Engineer: A glutamate juts from a helix of the target, just ahead of a stretch of alanines and leucines. The protein is a RelE/ParE family toxin from a type II toxin-antitoxin system of Pasteurellaceae, and the binder is a nanobody.

Target: MRIFKTKAFNKFAQKNHILDSELLEAVVRAEQGLIDTDLGGAIIKQRIAREGQGRSGGFRSFIFYRINENSYFVAGISKNARNNISAQELAALKKLAKAYAALTPQQIELQIQNRLFIEVLPEGKHE

Starting nanobody: DVQLVESGGGLVQPGGSLRLSCAASESSFIEQIVAWYRQGPGEQRELVAVIFEGDFAIYADSVKGRFTISRDNAKNMVYLLMSNLRPEDTAVYYCNRFFSDPWGQGTQVTVSS

Backbone model:
Amino acid sequence: MRIFKTKAFNKFAQKNHILDSELLEAVVRAEQGLIDTDLGGAIIKQRIAREGQGRSGGFRSFIFYRINENSYFVAGISKNARNNISAQELAALKKLAKAYAALTPQQIELQIQNRLFIEVLPEGKHE
Amino acid sequence: DVQLVESGGGLVQPGGSLRLSCAASESSFIEQIVAWYRQGPGEQRELVAVIFEGDFAIYADSVKGRFTISRDNAKNMVYLLMSNLRPEDTAVYYCNRFFSDPWGQGTQVTVSS
Repeated sequence: MRIFKTKAFNKFAQKNHILDSELLEAVVRAEQGLIDTDLGGAIIKQRIAREGQGRSGGFRSFIFYRINENSYFVAGISKNARNNISAQELAALKKLAKAYAALTPQQIELQIQNRLFIEVLPEGKHE
Repeated sequence: DVQLVESGGGLVQPGGSLRLSCAASESSFIEQIVAWYRQGPGEQRELVAVIFEGDFAIYADSVKGRFTISRDNAKNMVYLLMSNLRPEDTAVYYCNRFFSDPWGQGTQVTVSS
């Protein structure tokens, strides 16, 4: 499975010092059946566990999970943001997820080349 | 956080048009998922339109075909072009990052003869 950040999520992650390893861990939990909120339509809301010390930073993300064997971090959710997504907001995410599902491998590579998708890679390229 | 400021509201006759503007103080605004919401008198705030990356736009059914959300990256602006306005479009309109708090003051749109 390939894992991506959208450009908008990448900016959120950089601003909040969220590491790619922390994003991978959130997807690994989802693969183990540990999904915080399943919103349907290949959309989950997942907590991003913070590595390190002290007070938990409790970020969450909307993730397009397992769309054609790809997962996408689409939008970051700050601590203390509201919990309830409206029906209209969810419908908008579902329409976007359907558009992602229609992307060909060539179109996905174009999004990467245009820096609209940023691949999440394990630290260290060995193995 | 980026501060977003709405403008362009006003009084308009039914069938008229308005363009609302959403301005940000920060150049990273063009990398955001931006949405227009509205709240009518005694109503809950509802999503009107959202623009995702790649200028992929999604509209509420009540405004589809009449409203257009767009982005101007050079000016760091998001717009909502509202056409064929109806009295039920009367509301305070807000722009915000998708699924985000807090809210700005909004801009009042009034559709009345």

Analyst: That glutamate is target E89, hydrogen bonded to the nanobody's framework Y37. Nanobody numbering here is simply sequential. All structures and binding effects we discuss are computed, with nothing measured.

Engineer: What happens with I33N in CDR1 and F99L in CDR3?

Analyst: The modelled interaction gets stronger, and this becomes the working design. Leucine keeps phenylalanine's contacts with target F62 and I85, gives up I77, R82 and N84, and reaches E89. Isoleucine rested against target A8, whereas asparagine only grazes A8 and V74. Leucine may fit its hydrophobic patch better, but either edit could be responsible.

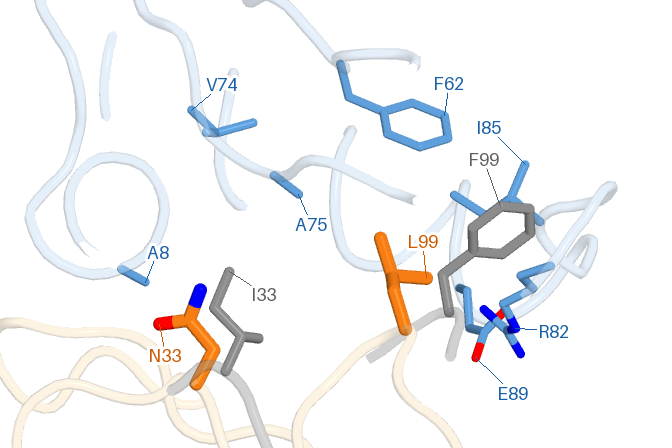
F99L and I33N near target F62, I85, E89 and A8, with old side chains gray, new ones orange and target residues blue. Dashes in these pictures mark polar contacts in a single prediction; the text counts only contacts that most of the models share.

Engineer: And E53D and Y59K in CDR2, with L99N?

Analyst: Predicted affinity holds steady, so the working design stays. The shorter D53 trades a hydrogen bond to the target's K7 backbone for one to T6. Position 59 remains peripheral. N99 loses target I85 but hydrogen bonds to E89 and nearby backbone, which may offset the lost hydrophobic contact.

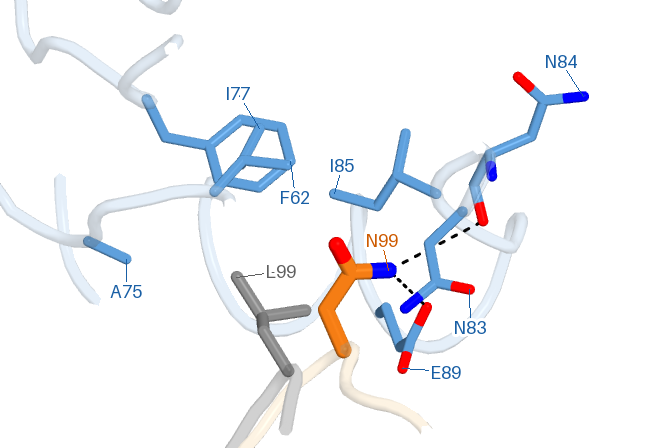
L99N among target F62, N83, N84, I85 and E89.

Engineer: What about F52L and I58S, both in CDR2?

Analyst: They are predicted to impair binding severely, and neither is kept. Position 52 retains target L96 but loses L93, while position 58 retains A92 but loses K95. The smaller side chains probably leave this helix face poorly covered.

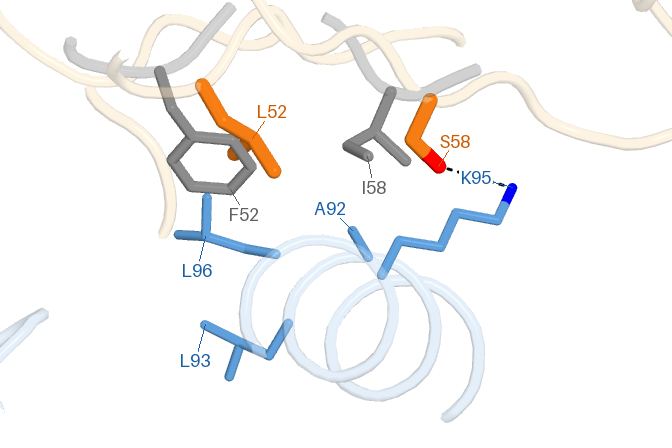
F52L and I58S beside target A92, L93, K95 and L96.

Engineer: How do F98Y and D101G in CDR3 fare?

Analyst: The modelled interaction is essentially unchanged, so neither carries forward. Tyrosine preserves the ring's contacts with target E89 and L93 and adds a hydrogen bond to the E89 backbone. Glycine gives up only a faint touch on the target's A81 and R82 loop.

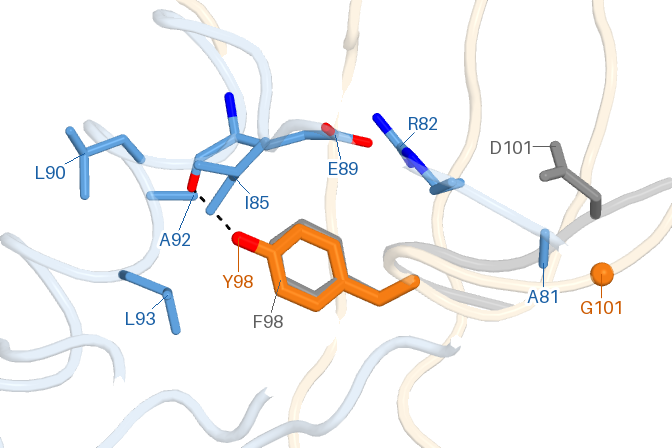
F98Y and D101G near target E89, L93, A81 and R82.

Engineer: Suppose D101G comes with I58L and F98L.

Analyst: That is expected to be a much weaker binder, and it is set aside. L58 still meets target A92 and K95, but L98 hardly reaches E89 and L93, and G101 again leaves the loop. Losing the ring may contribute, though the altered branching at 58 could matter too.

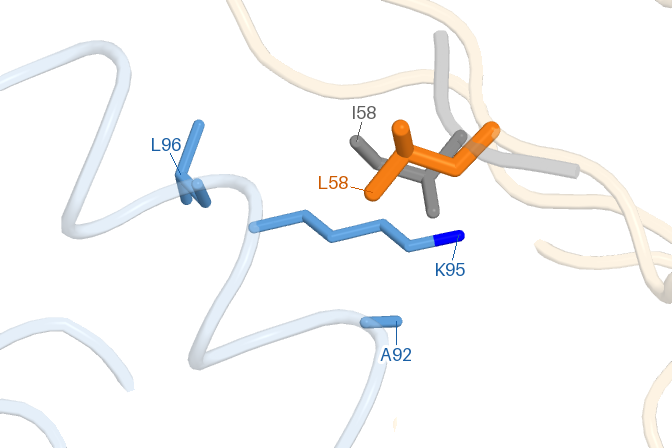
I58L beside target A92, K95 and L96.

Engineer: What do Q32R in CDR1, F52Y and I58F do?

Analyst: Predicted affinity decreases, so they are dropped. R32 moves from the fringe of target K11 to L116. Y52 loses L93 and hydrogen bonds to the A92 backbone, while F58 extends to Q88 and A91. The nanobody shifts, and its E53 loses its hydrogen bonds to the target's K7 and A8 backbone, a cost the new contacts apparently cannot cover.

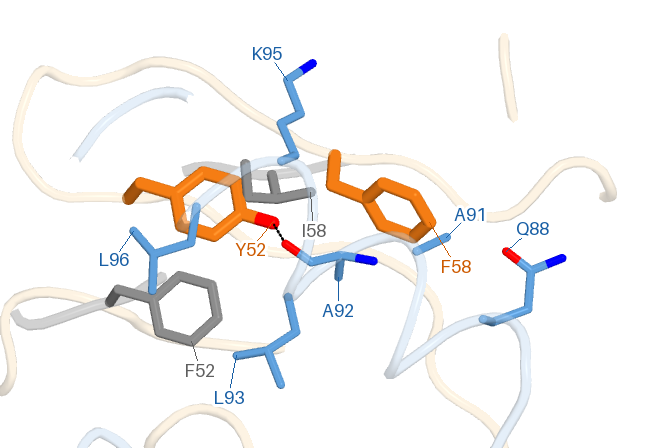
I58F and F52Y along target Q88, A91, A92, L93, K95 and L96.

Engineer: How about Q32W, F56Y in CDR2, and F98N?

Analyst: The modelled interaction gets far weaker, and the edits are discarded. Previously, F56 lay against target L96 and A99, F98 covered E89 and L93, and Q32 brushed K11. This design has no reliable placement, so its contacts cannot explain the loss.

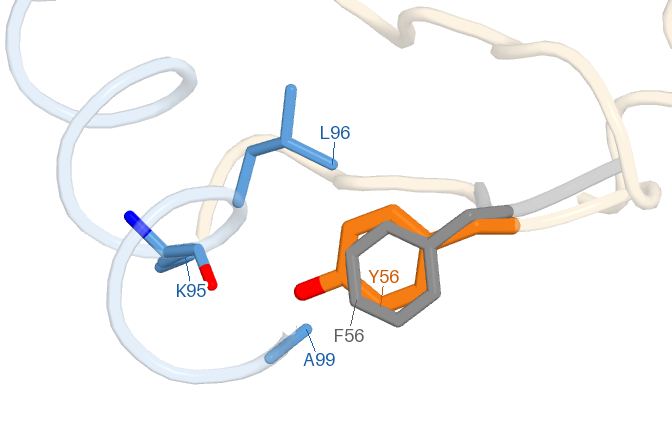
F56Y near target K95, L96 and A99, with the variant laid onto the earlier design's pose.

Engineer: And F56Y with L99K and D101G?

Analyst: This set is predicted to impair binding and is not kept. Y56 retains target L96 and A99, and G101 leaves the loop. K99 gives up I85 and forms a salt bridge with E89. Putting a charge beside hydrophobic F62 may cost more than that bridge returns. Framework K64 also approaches target K95, a like charge.

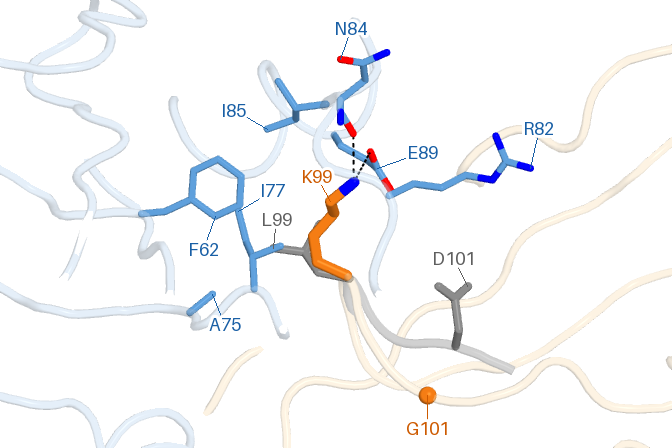
L99K and D101G near target F62, R82, N84, I85 and E89.

Engineer: What comes of S28R in CDR1, F52Y and D101L?

Analyst: A weaker binder is expected, so the working design stands. R28, like serine, only skims target K11, while L101 settles against A81 and R82. Y52 again exchanges L93 for a hydrogen bond to the A92 backbone. The hydroxyl may suit this hydrophobic spot poorly, though it is never tested alone.

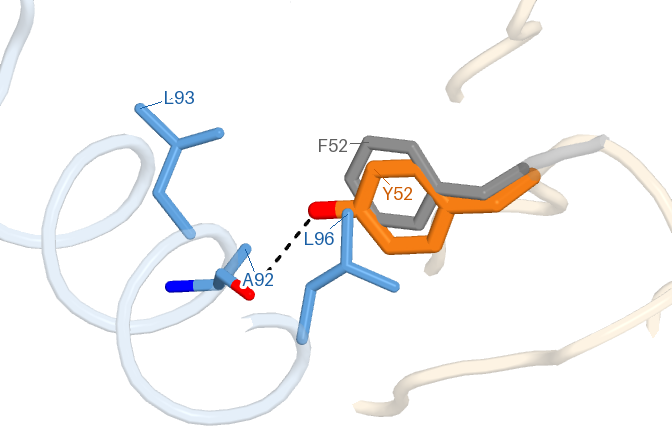
F52Y beside target A92, L93 and L96.

Engineer: What if F52Y is paired with E53R?

Analyst: Predicted affinity decreases sharply, and the pair is rejected. No trustworthy arrangement emerges. E53 had hydrogen bonded to the backbone of target K7 and A8, near the start of a helix, where exposed amide groups generally welcome an acid. Arginine plausibly suits that place badly, on top of any cost from replacing F52.

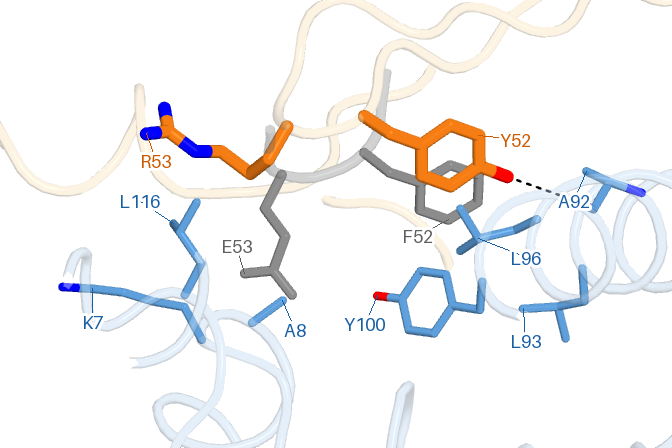
E53R and F52Y near target K7, A8, L93 and L96.

Engineer: How does CDR2 take F52I and G54P?

Analyst: The modelled interaction gets much weaker, so both are left behind. I52 holds target L96 but loses L93. Proline loses glycine's light touch on target L116, and binder E53 loses its hydrogen bond to the K7 backbone. Proline's rigidity may distort the loop.

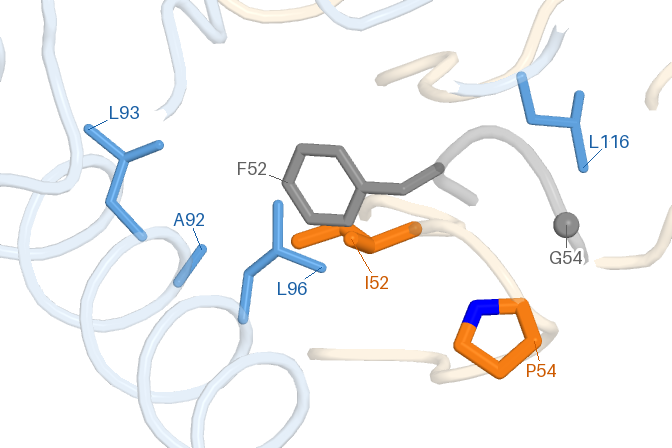
F52I and G54P near target A92, L93, L96 and L116.

Engineer: What about F98G and L99I?

Analyst: They are predicted to impair binding greatly and are not adopted. The complex is too uncertain to read. Glycine removes the ring that covered target E89 and L93, while isoleucine changes the shape that met F62 and I85. Either could undermine CDR3's fit.

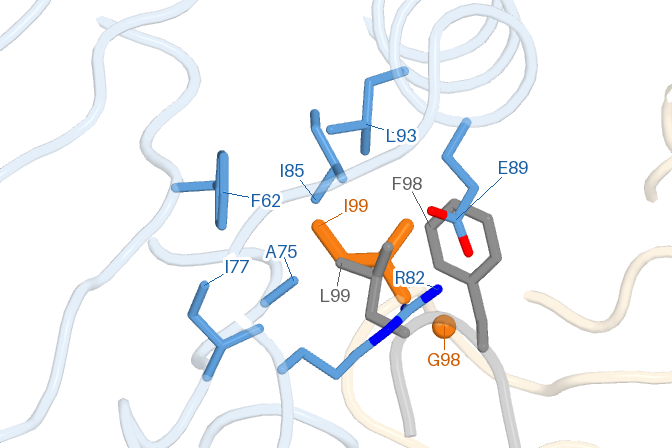
L99I and F98G near target F62, I85, E89 and L93.

Engineer: And V50A in CDR2, with D101N?

Analyst: Predicted affinity stays about level, so the working design remains. Alanine loses valine's marginal contact with target A92, and N101 hydrogen bonds to the A81 backbone. Binder F56 gains target Y100 as binder L47 loses Q88. These small exchanges seem to balance.

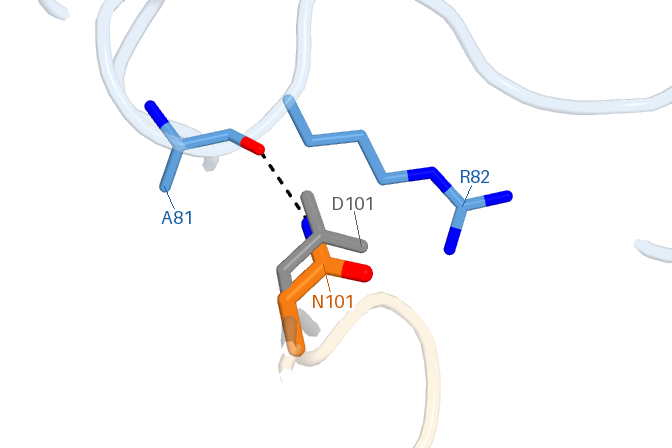
D101N beside target A81 and R82.

Engineer: How do Q32D, F98N and L99Y fare together?

Analyst: This is expected to be a far weaker binder, and it is dropped. The nanobody moves, and none of these residues keeps a steady hold on the target. The CDR3 pair no longer covers target F62, I85, E89 and L93, which probably matters more than losing position 32's faint touch on K11.

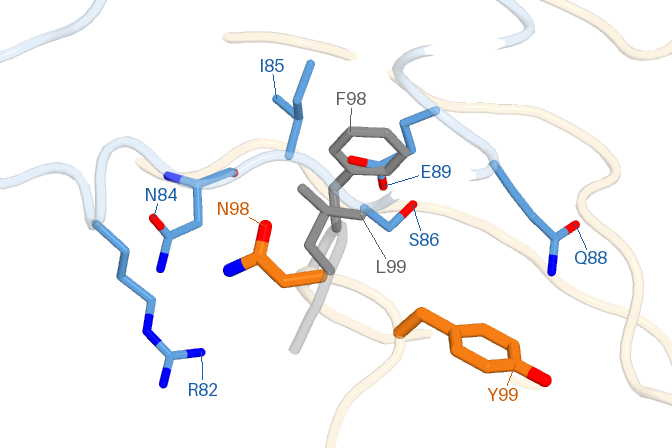
L99Y and F98N near target R82, I85, Q88 and E89, with the old binder laid onto the new pose.

Engineer: What happens with S28D, I58W and L99N?

Analyst: The modelled interaction is about as strong as before, and nothing is carried forward. D28 loses serine's slight contact with target K11. W58 keeps A92 and K95 while adding Q88 and A91, so there appears to be room for bulk. N99 again exchanges I85 for hydrogen bonds to E89 and the N84 backbone.

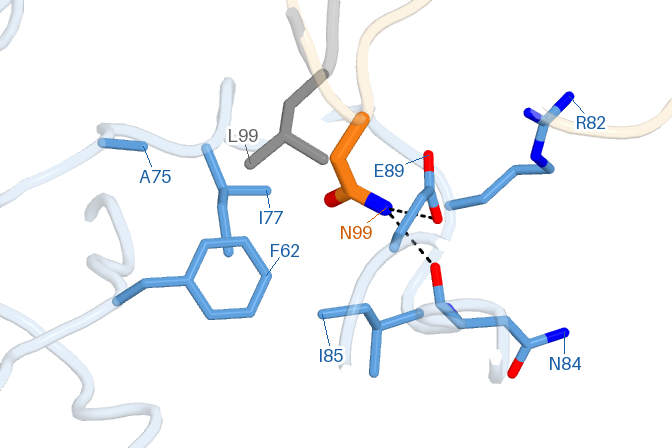
L99N among target F62, N84, I85 and E89.

Engineer: And Q32D with E53D and G54N?

Analyst: These are predicted to improve binding, and all three enter the working design. Where glutamine only brushed target K11, D32 forms a salt bridge, and binder E26 and S28 now engage that lysine too. D53 keeps the hydrogen bonds to the target's K7 and A8 backbone, while position 54 moves from lightly touching L116 to grazing L96 and Y100. Charge pairing around K11 is a plausible cause, but no edit is isolated.

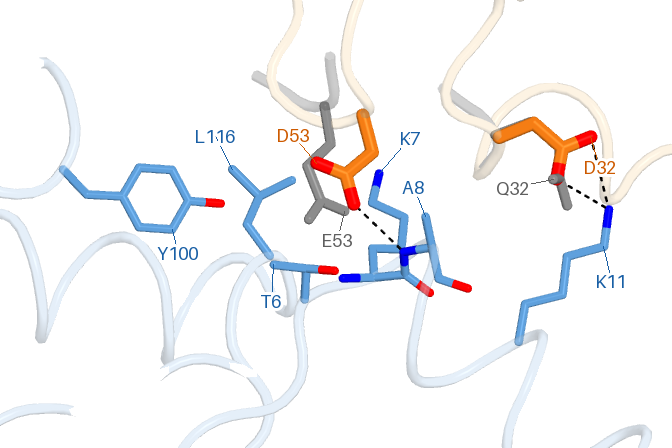
E53D and Q32D near target T6, K7, A8 and K11.

Engineer: What do F29T in CDR1, F98L and D101E do?

Analyst: Predicted affinity hardly moves, so they are not kept. T29 loses a faint contact with target K11, L98 pulls back from E89 and L93, and E101 loses aspartate's hydrogen bond to the R82 backbone. Binder E26 and S28 also lose bonds to K11. In possible compensation, binder E31 forms a salt bridge with target K7, binder F52 reaches L93, and binder L99 reaches I77. Losing the ring at 98 is thus not always costly in these predictions.

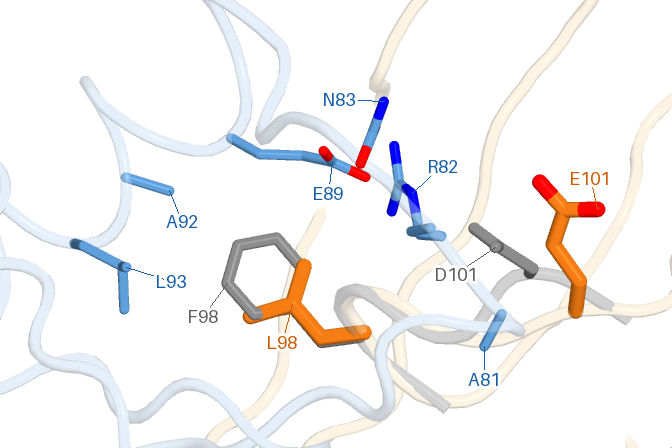
F98L and D101E near target E89, L93, A81 and R82.

Engineer: Which design comes out best overall?

Analyst: The one carrying Q32D, I33N, E53D, G54N and F99L. It is expected to be a stronger binder than the start, and its interface is modelled with confidence.

Final nanobody: DVQLVESGGGLVQPGGSLRLSCAASESSFIEDNVAWYRQGPGEQRELVAVIFDNDFAIYADSVKGRFTISRDNAKNMVYLLMSNLRPEDTAVYYCNRFLSDPWGQGTQVTVSS

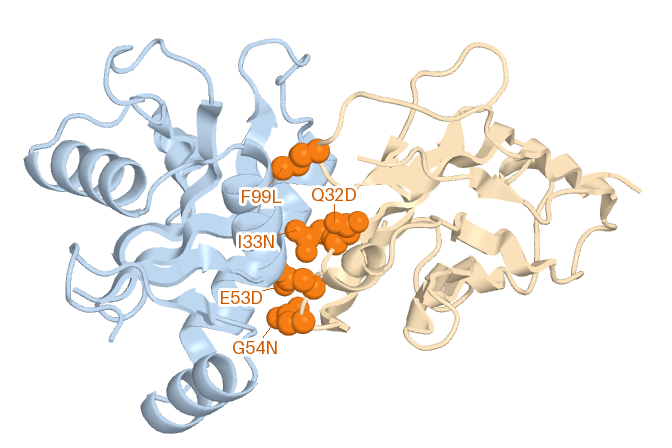
The whole final complex, with the target pale blue, the binder pale orange and side chains that differ from the start as orange spheres.

Engineer: So what does this target want from a binder?

Analyst: The predictions favor hydrophobic cover along the target helix from E89 to A99, supplied by binder F52, F56, I58 and F98, with Y37 hydrogen bonding to E89. Phenylalanine is the safest choice at 52, since every design replacing it fares worse. Position 98 accommodates tyrosine, while leucine gives mixed results. At 99, leucine suits target F62 and I85, and asparagine appears tolerated.

Around target K7, A8 and K11, they favor acids: one at binder position 53 for the backbone, and D32 with E26 for K11. Position 101 seems permissive. The edits to avoid, judging from combinations only, are arginine at 53, proline at 54, serine at 58, glycine or asparagine at 98, and lysine or tyrosine at 99.